# Side-chain changes in a minibinder for Ras GTPase-activating protein 1

The starting design was a helical, 90-residue minibinder, modelled against a domain of human Ras GTPase-activating protein 1.

Target sequence: GSSGSSGRRVRAILPYTKVPDTDEISFLKGDMFIVHNELEDGWMWVTNLRTDEQGLIVEDLVEEVSGPSSG

Starting design: SMSPRELAEAKEEITILMNFMLMVKRKEPDNPEVNRLILLAAAVQMGELSDEEIERLLRELRRFREENPGYYEEFMRELERRMRRRRERQ

In silico complex, binder last:
Amino acid sequence: GSSGSSGRRVRAILPYTKVPDTDEISFLKGDMFIVHNELEDGWMWVTNLRTDEQGLIVEDLVEEVSGPSSG
Amino acid sequence: SMSPRELAEAKEEITILMNFMLMVKRKEPDNPEVNRLILLAAAVQMGELSDEEIERLLRELRRFREENPGYYEEFMRELERRMRRRRERQ
Repeated sequence: GSSGSSGRRVRAILPYTKVPDTDEISFLKGDMFIVHNELEDGWMWVTNLRTDEQGLIVEDLVEEVSGPSSG
Repeated sequence: SMSPRELAEAKEEITILMNFMLMVKRKEPDNPEVNRLILLAAAVQMGELSDEEIERLLRELRRFREENPGYYEEFMRELERRMRRRRERQ
């Protein structure tokens, strides 16, 4: 079971500038996020670990961080 | 040869159109033209394109929008919903 799992890490593979006046956050390529929730349409509620901003990002611009500790 | 104002305006429009293309990517995830346009829009944000390349990209993005009015209408409805939701939160 992976749906609704919190604490996942993802990393931006492309930069993104939020649409003004939305709950989205902007980010740079390489930024790391903690995923708190996943919505049904490919949006995720996250915290950007560099900026401490919290908001929505699209899953299409990130990749899961494969931790060796789960090995 | 864009003025600084023209360049800023072009970059802002490309940002909006990148958002539109991300919606299109969800509908057509294997469309290579959509993927290419998204990568080029990101390159603008990273400062990796010349003024001429930015102008060309903007024309390509606008053409895609014009060729896909149904997708763009859907994008505008979604965008309005997101903006209205934020306003109501305040």

The binder sat mainly on target loops. In helix 1, M18, N19 and L22 lay against a surface formed by target Y16, V19 and L61, while R26 reached target D41 and D60. Helix 2 covered target L14 through T17, and helix 4 brought arginines to the target's acidic D21, D23 and E24.

All structures and effects on binding were computed rather than measured. Each design was made from the best one so far, the template, and compared with it.

## Design 1: M46→Q

M46→Q in helix 2 left predicted affinity essentially unchanged. Glutamine rested against target P15 as methionine had, suggesting that this contact tolerated a polar side chain of similar length. Nearby, binder Q45 lost a hydrogen bond to target T17 and its contact with Y16, while binder L22 gained target V58. The template kept M46.

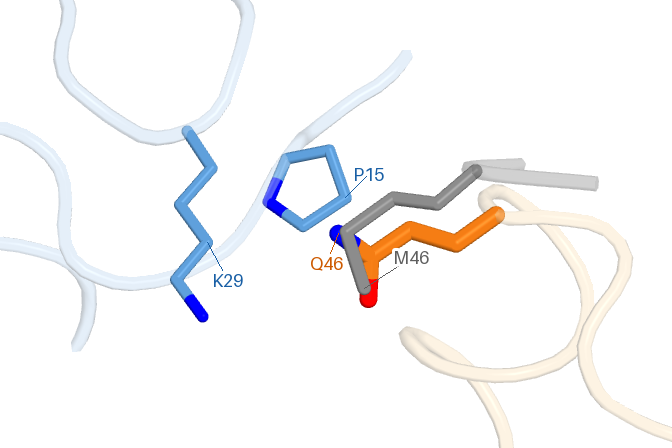
M46→Q near target P15 and K29, with the old side chain gray, the new one orange and target residues blue. Dashes in these pictures mark polar contacts in a single prediction; the text follows the consensus of the predictions, so the two can differ.

## Design 2: A42→M, L79→F, M83→D

Together, A42→M, L79→F and M83→D were computed to be unfavorable. No reliable pose emerged. In the template, A42 in helix 2 met target L14 and P15, while L79 and M83 in helix 4 met target V19 and D21. Crowding or repulsion between aspartates could have contributed, but the effects could not be separated.

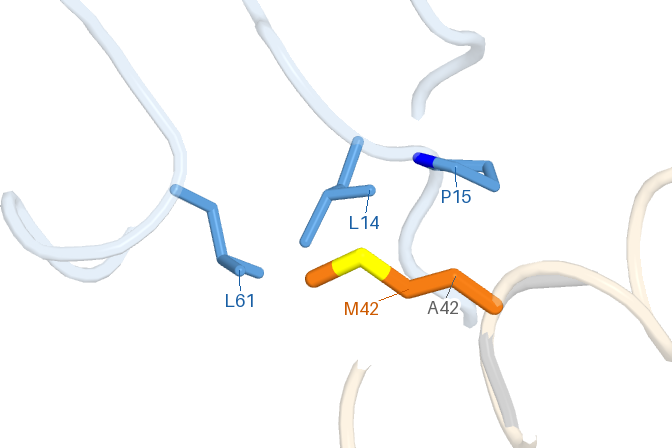
A42→M laid onto the template's pose, near target L14, P15 and L61.

## Design 3: I16→L

With I16→L in helix 1, the modelled interaction got much stronger. Neither isomer made steady contact with the target, so the benefit was presumably indirect. Binder Q45, R85 and R89 gained contacts with target P15, L56 and W45, respectively, and binder E78 no longer lay near the like-charged target D41. This design became the template.

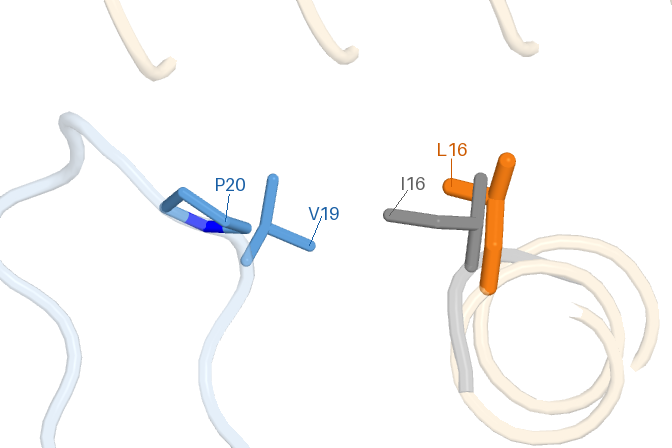
I16→L with target V19 and P20.

## Design 4: Q45→H

Predicted affinity decreased sharply with Q45→H in helix 2. Glutamine had lain against target P15 and hydrogen-bonded to T17, whereas the histidine design could not be placed with confidence. A rigid ring may have been unable to reproduce the reach and bonding geometry of the flexible amide. Q45 stayed.

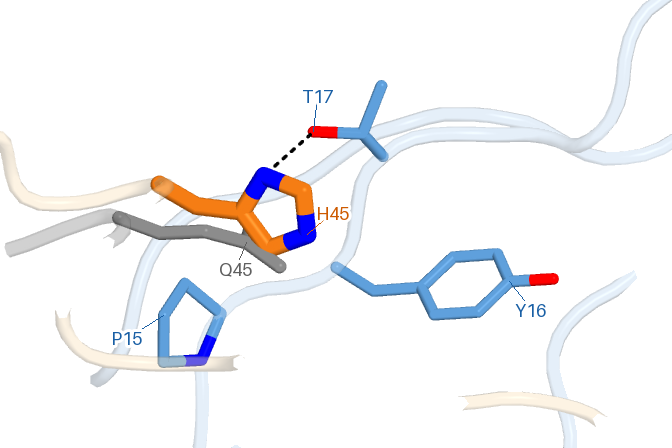
Q45→H beside target P15, Y16 and T17.

## Design 5: T15→I

T15→I in helix 1 was computed to be favorable. Both side chains touched target T17, and no new contact appeared. Isoleucine kept threonine's branched shape but offered more nonpolar surface, which probably suited the methyl group of T17. The mutation was carried forward.

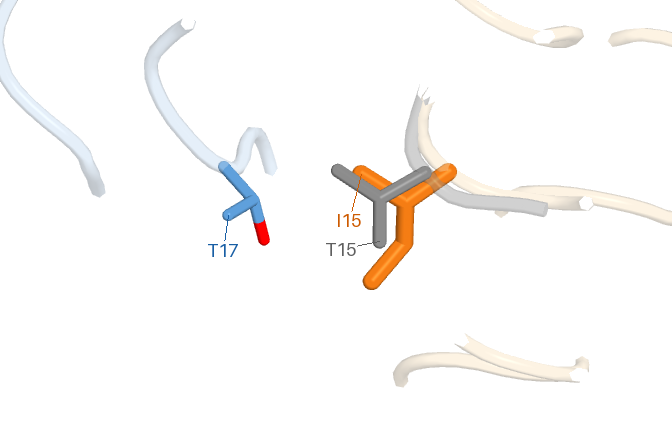
T15→I beside target T17.

## Design 6: R86→F

The modelled interaction got weaker with R86→F in helix 4. Phenylalanine still lay along target D21, T22 and D23, but could not form arginine's salt bridge to D23. In this template, the ring apparently did not make up for that loss, and R86 was retained.

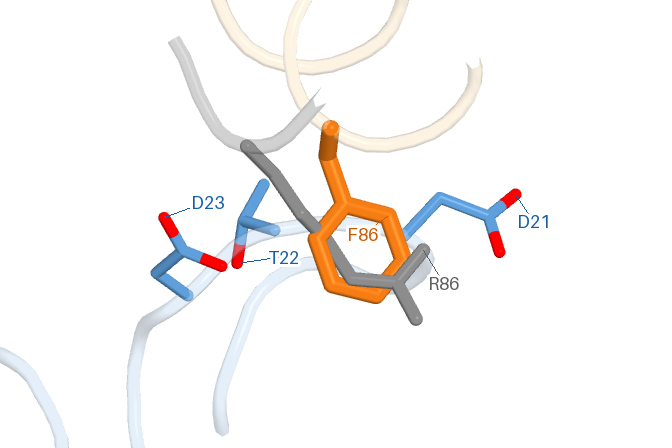
R86→F beside target D21, T22 and D23.

## Design 7: N19→S

N19→S in helix 1 decreased predicted affinity. Serine preserved the hydrogen bond to target Y16 but lost asparagine's packing against that residue, a possible cost in this setting. Binder L16, M18 and L22 gained contacts with target V19, Y16 and V58, respectively, while binder M46 lost target K29. The template was unchanged.

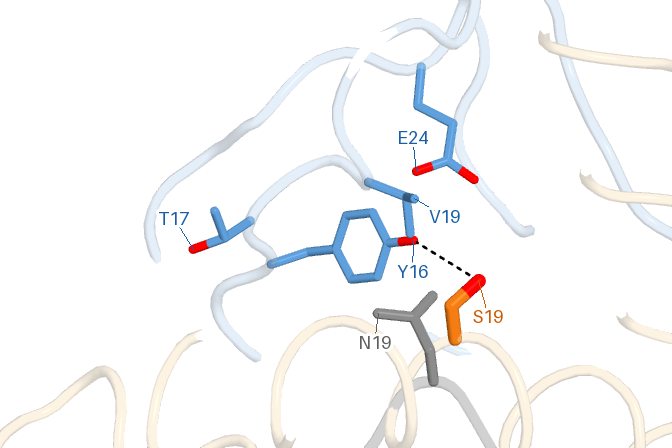
N19→S among target Y16, T17, V19 and E24.

## Design 8: A42→H

A42→H in helix 2 was computed to be highly unfavorable. Alanine's methyl group had fitted against target L14 and P15, and with histidine the binder had no dependable pose. The site probably lacked room for a large side chain, a reading also consistent with the methionine in design 2. A42 stayed.

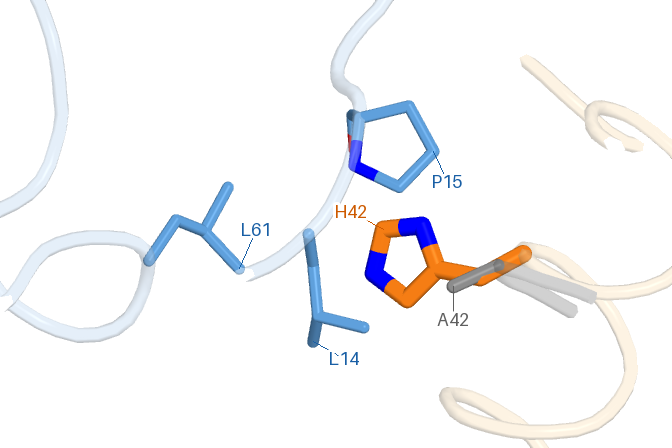
A42→H near target L14, P15 and L61.

## Design 9: N19→K

With N19→K in helix 1, predicted affinity decreased greatly. Lysine touched target Y16 and V19 and hydrogen-bonded to the T17 backbone, but gave up the hydrogen bond to Y16. Binder R86 also bonded to the target T22 backbone and came near the like-charged K18. A long, positive side chain seemed ill suited here despite its added contacts, and it was not adopted.

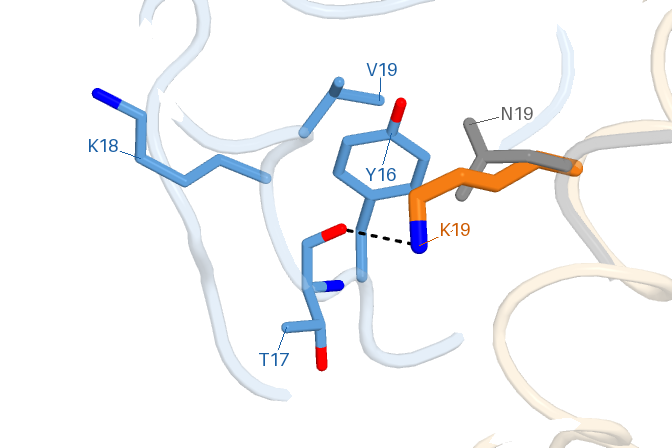
N19→K among target Y16, T17, K18 and V19.

## Design 10: M18→L

M18→L in helix 1 made the modelled interaction much weaker. Methionine had reached target L61, whereas leucine made no lasting target contact. Binder Q45 also lost target P15, although binder N19 gained target V19. Hydrophobicity alone was apparently insufficient without the length of an unbranched chain, and the template kept M18.

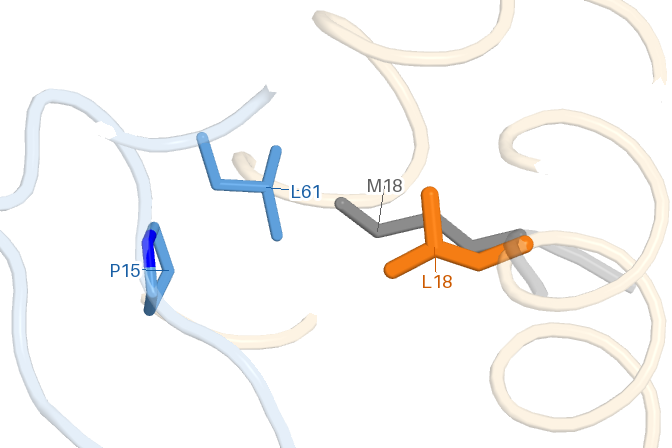
M18→L with target P15 and L61.

## Design 11: M18→I, Q45→E, R86→S

Combining M18→I, Q45→E and R86→S was computed to be very unfavorable. The binder's placement became uncertain. The mutations shortened the side chain that reached target L61, removed the amide that bonded to target T17 and eliminated a salt bridge partner of target D23. Any of these could have mattered, and none was kept.

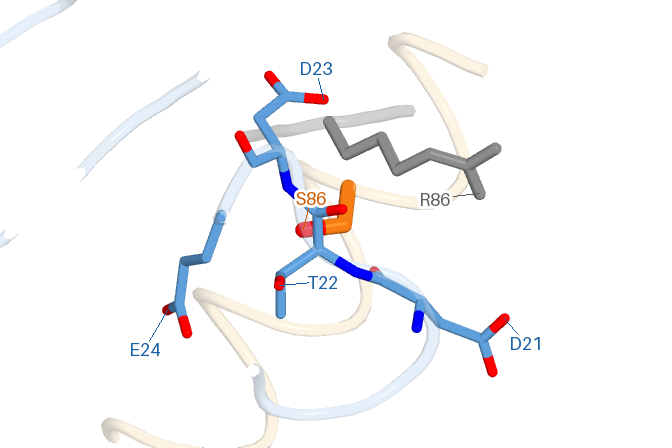
R86→S laid onto the template's pose, near target D21, T22, D23 and E24.

## Design 12: R26→I, L79→F, R85→Q

Predicted affinity decreased steeply with R26→I, L79→F and R85→Q. No trustworthy pose was found. R26 in helix 1 had hydrogen-bonded to the target D41 backbone and formed a salt bridge with D60, neither possible for an isoleucine side chain. In helix 4, L79 had met target V19, while R85 only grazed the target. Losing R26 was a plausible but unisolated cause, and the template stood.

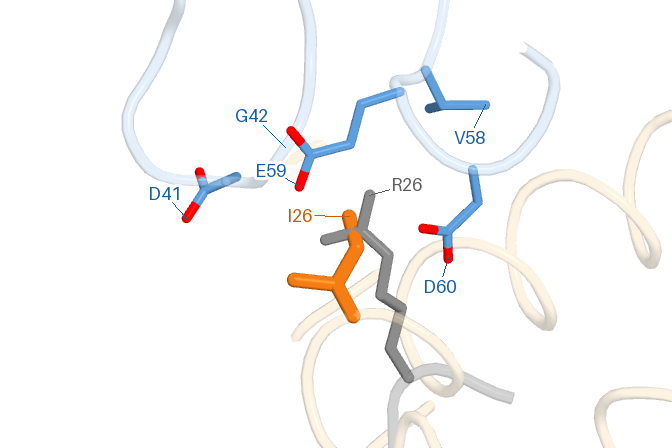
R26→I near target D41, G42, V58, E59 and D60.

## Design 13: L16→I, N19→S, R86→F

With L16→I, N19→S and R86→F together, the modelled interaction got stronger. The restored I16 now touched target V19. S19 only brushed target Y16, without asparagine's hydrogen bond, and F86 lay along target D21 through D23 without a salt bridge. Binder M18 and Q45 both gained contact with target Y16, and binder R26 with target D41, while binder M46 lost target K29.

The serine and phenylalanine had each been computed to be unfavorable alone, and isoleucine had earlier fared much worse than leucine. The effects were therefore not additive. The binder may have settled differently around target Y16, but no single mutation could be credited. All three entered the template.

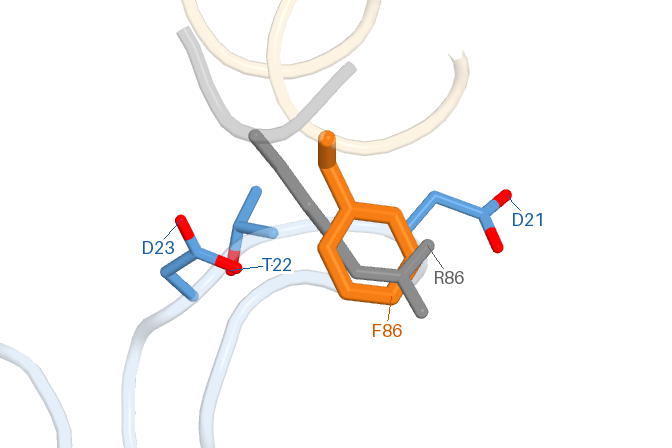
R86→F beside target D21, T22 and D23.

## Design 14: R26→Y, L39→F, R82→Y

The set R26→Y, L39→F and R82→Y was computed to be strongly unfavorable. Its pose was unresolved. The tyrosines removed salt bridges from R26 to target D60 and from R82 in helix 4 to target E24, while phenylalanine enlarged the helix 2 side chain facing target L14. Lost charge, added bulk or both may have been responsible. The template was retained.

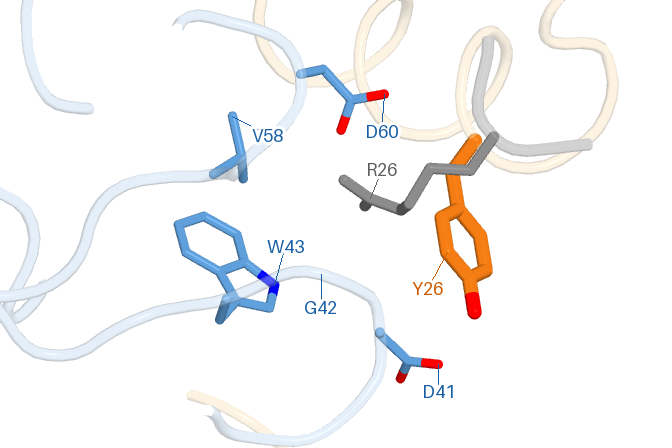
R26→Y laid onto the template's pose, near target D41, G42, W43, V58 and D60.

## Design 15: L22→F

After L22→F in helix 1, the modelled interaction got far weaker. Phenylalanine kept leucine's contacts with target Y16, V58 and L61 and added D60. However, binder I16 lost target V19 and binder A42 lost target P15. The larger ring may have propped the surfaces apart, and L22 stayed.

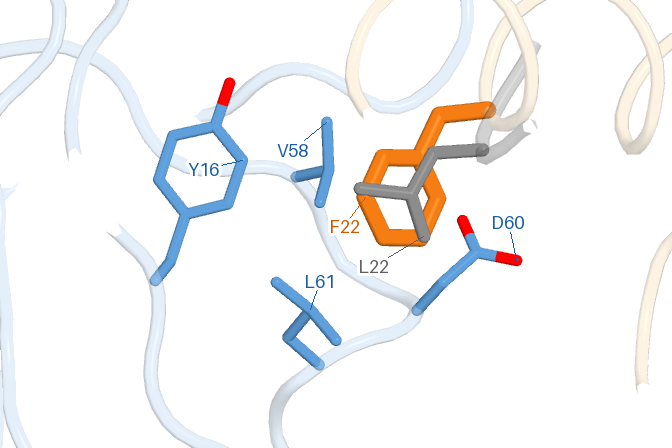
L22→F among target Y16, V58, D60 and L61.

## Design 16: R26→L, R82→Y, F86→L

R26→L, R82→Y and F86→L together decreased predicted affinity by a wide margin. The complex could not be modelled reliably. The salt bridge partners of target D60 and E24 were again gone, and a smaller side chain replaced the ring along target D21 through D23. The result fitted a need for the arginines without proving it, and no mutation was kept.

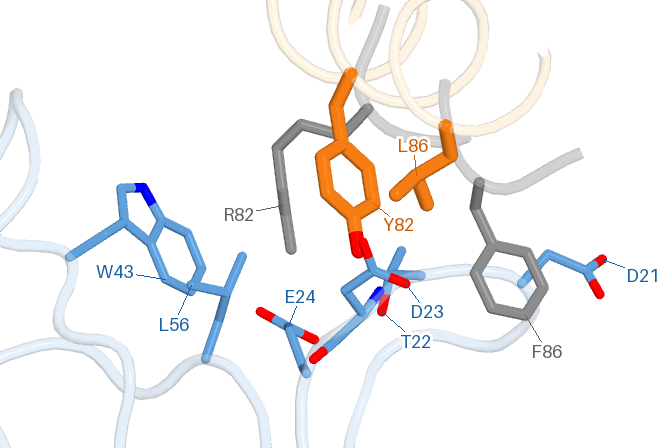
R82→Y and F86→L laid onto the template's pose, near target D21, T22, D23, E24, W43 and L56.

## Design 17: K25→A, R82→Q, F86→V

For K25→A, R82→Q and F86→V, the modelled interaction got much weaker. No convincing pose remained. K25 in helix 1 had only skimmed target D60, whereas R82 had paired with target E24 and leaned on W43, and F86 had covered target D21 through D23. The helix 4 losses seemed likelier causes, though neither was isolated. The template did not change.

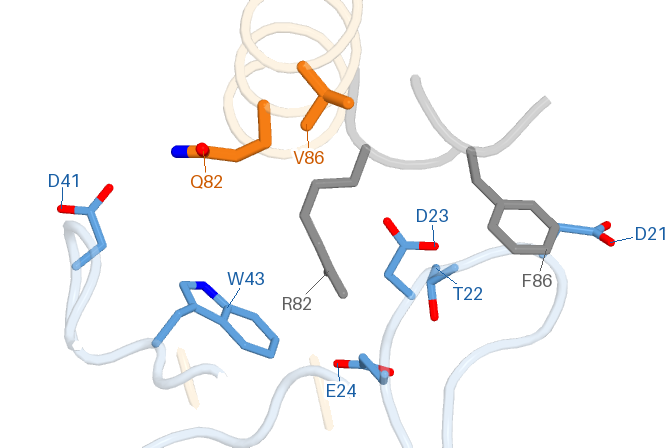
R82→Q and F86→V laid onto the template's pose, near target D21, T22, D23, E24, D41 and W43.

## What the target asked of a binder

Design 13 was the best overall, with a confidently modelled interface and much higher predicted affinity than the start. Position 16 having reverted, it differed from the start by T15→I, N19→S and R86→F.

Final design: SMSPRELAEAKEEIIILMSFMLMVKRKEPDNPEVNRLILLAAAVQMGELSDEEIERLLRELRRFREENPGYYEEFMRELERRMRRFRERQ

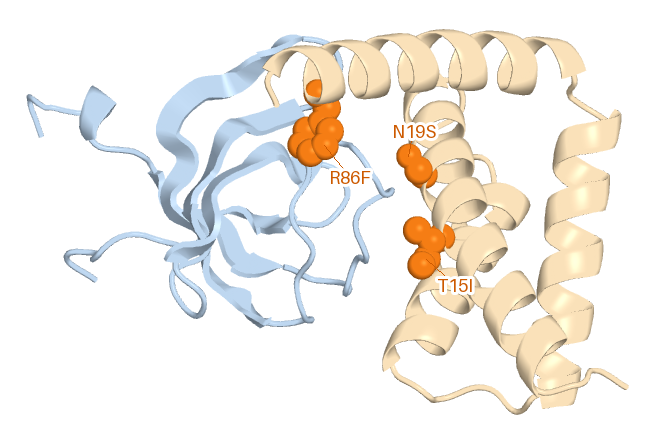
The final complex, with the target pale blue, the binder pale orange and side chains that differ from the start as orange spheres.

The predictions favored closely fitted nonpolar side chains on the binder: I15 against target T17, a long M18 reaching target L61, a moderately sized L22 among target Y16, V58 and L61, and a small A42 against target L14 and P15. They also favored the amide of binder Q45 for bonding to target T17. Binder position 46 accepted methionine or glutamine.

The acidic target residues D60 and E24 appeared to suit binder R26 and R82, although these were only replaced alongside other mutations. Binder S19 and F86 were favored only in combination, together with I16.

The predictions argued against rings at binder positions 22, 42 and 45, a shorter branched side chain at 18 and lysine at 19, even where the replacement added contacts.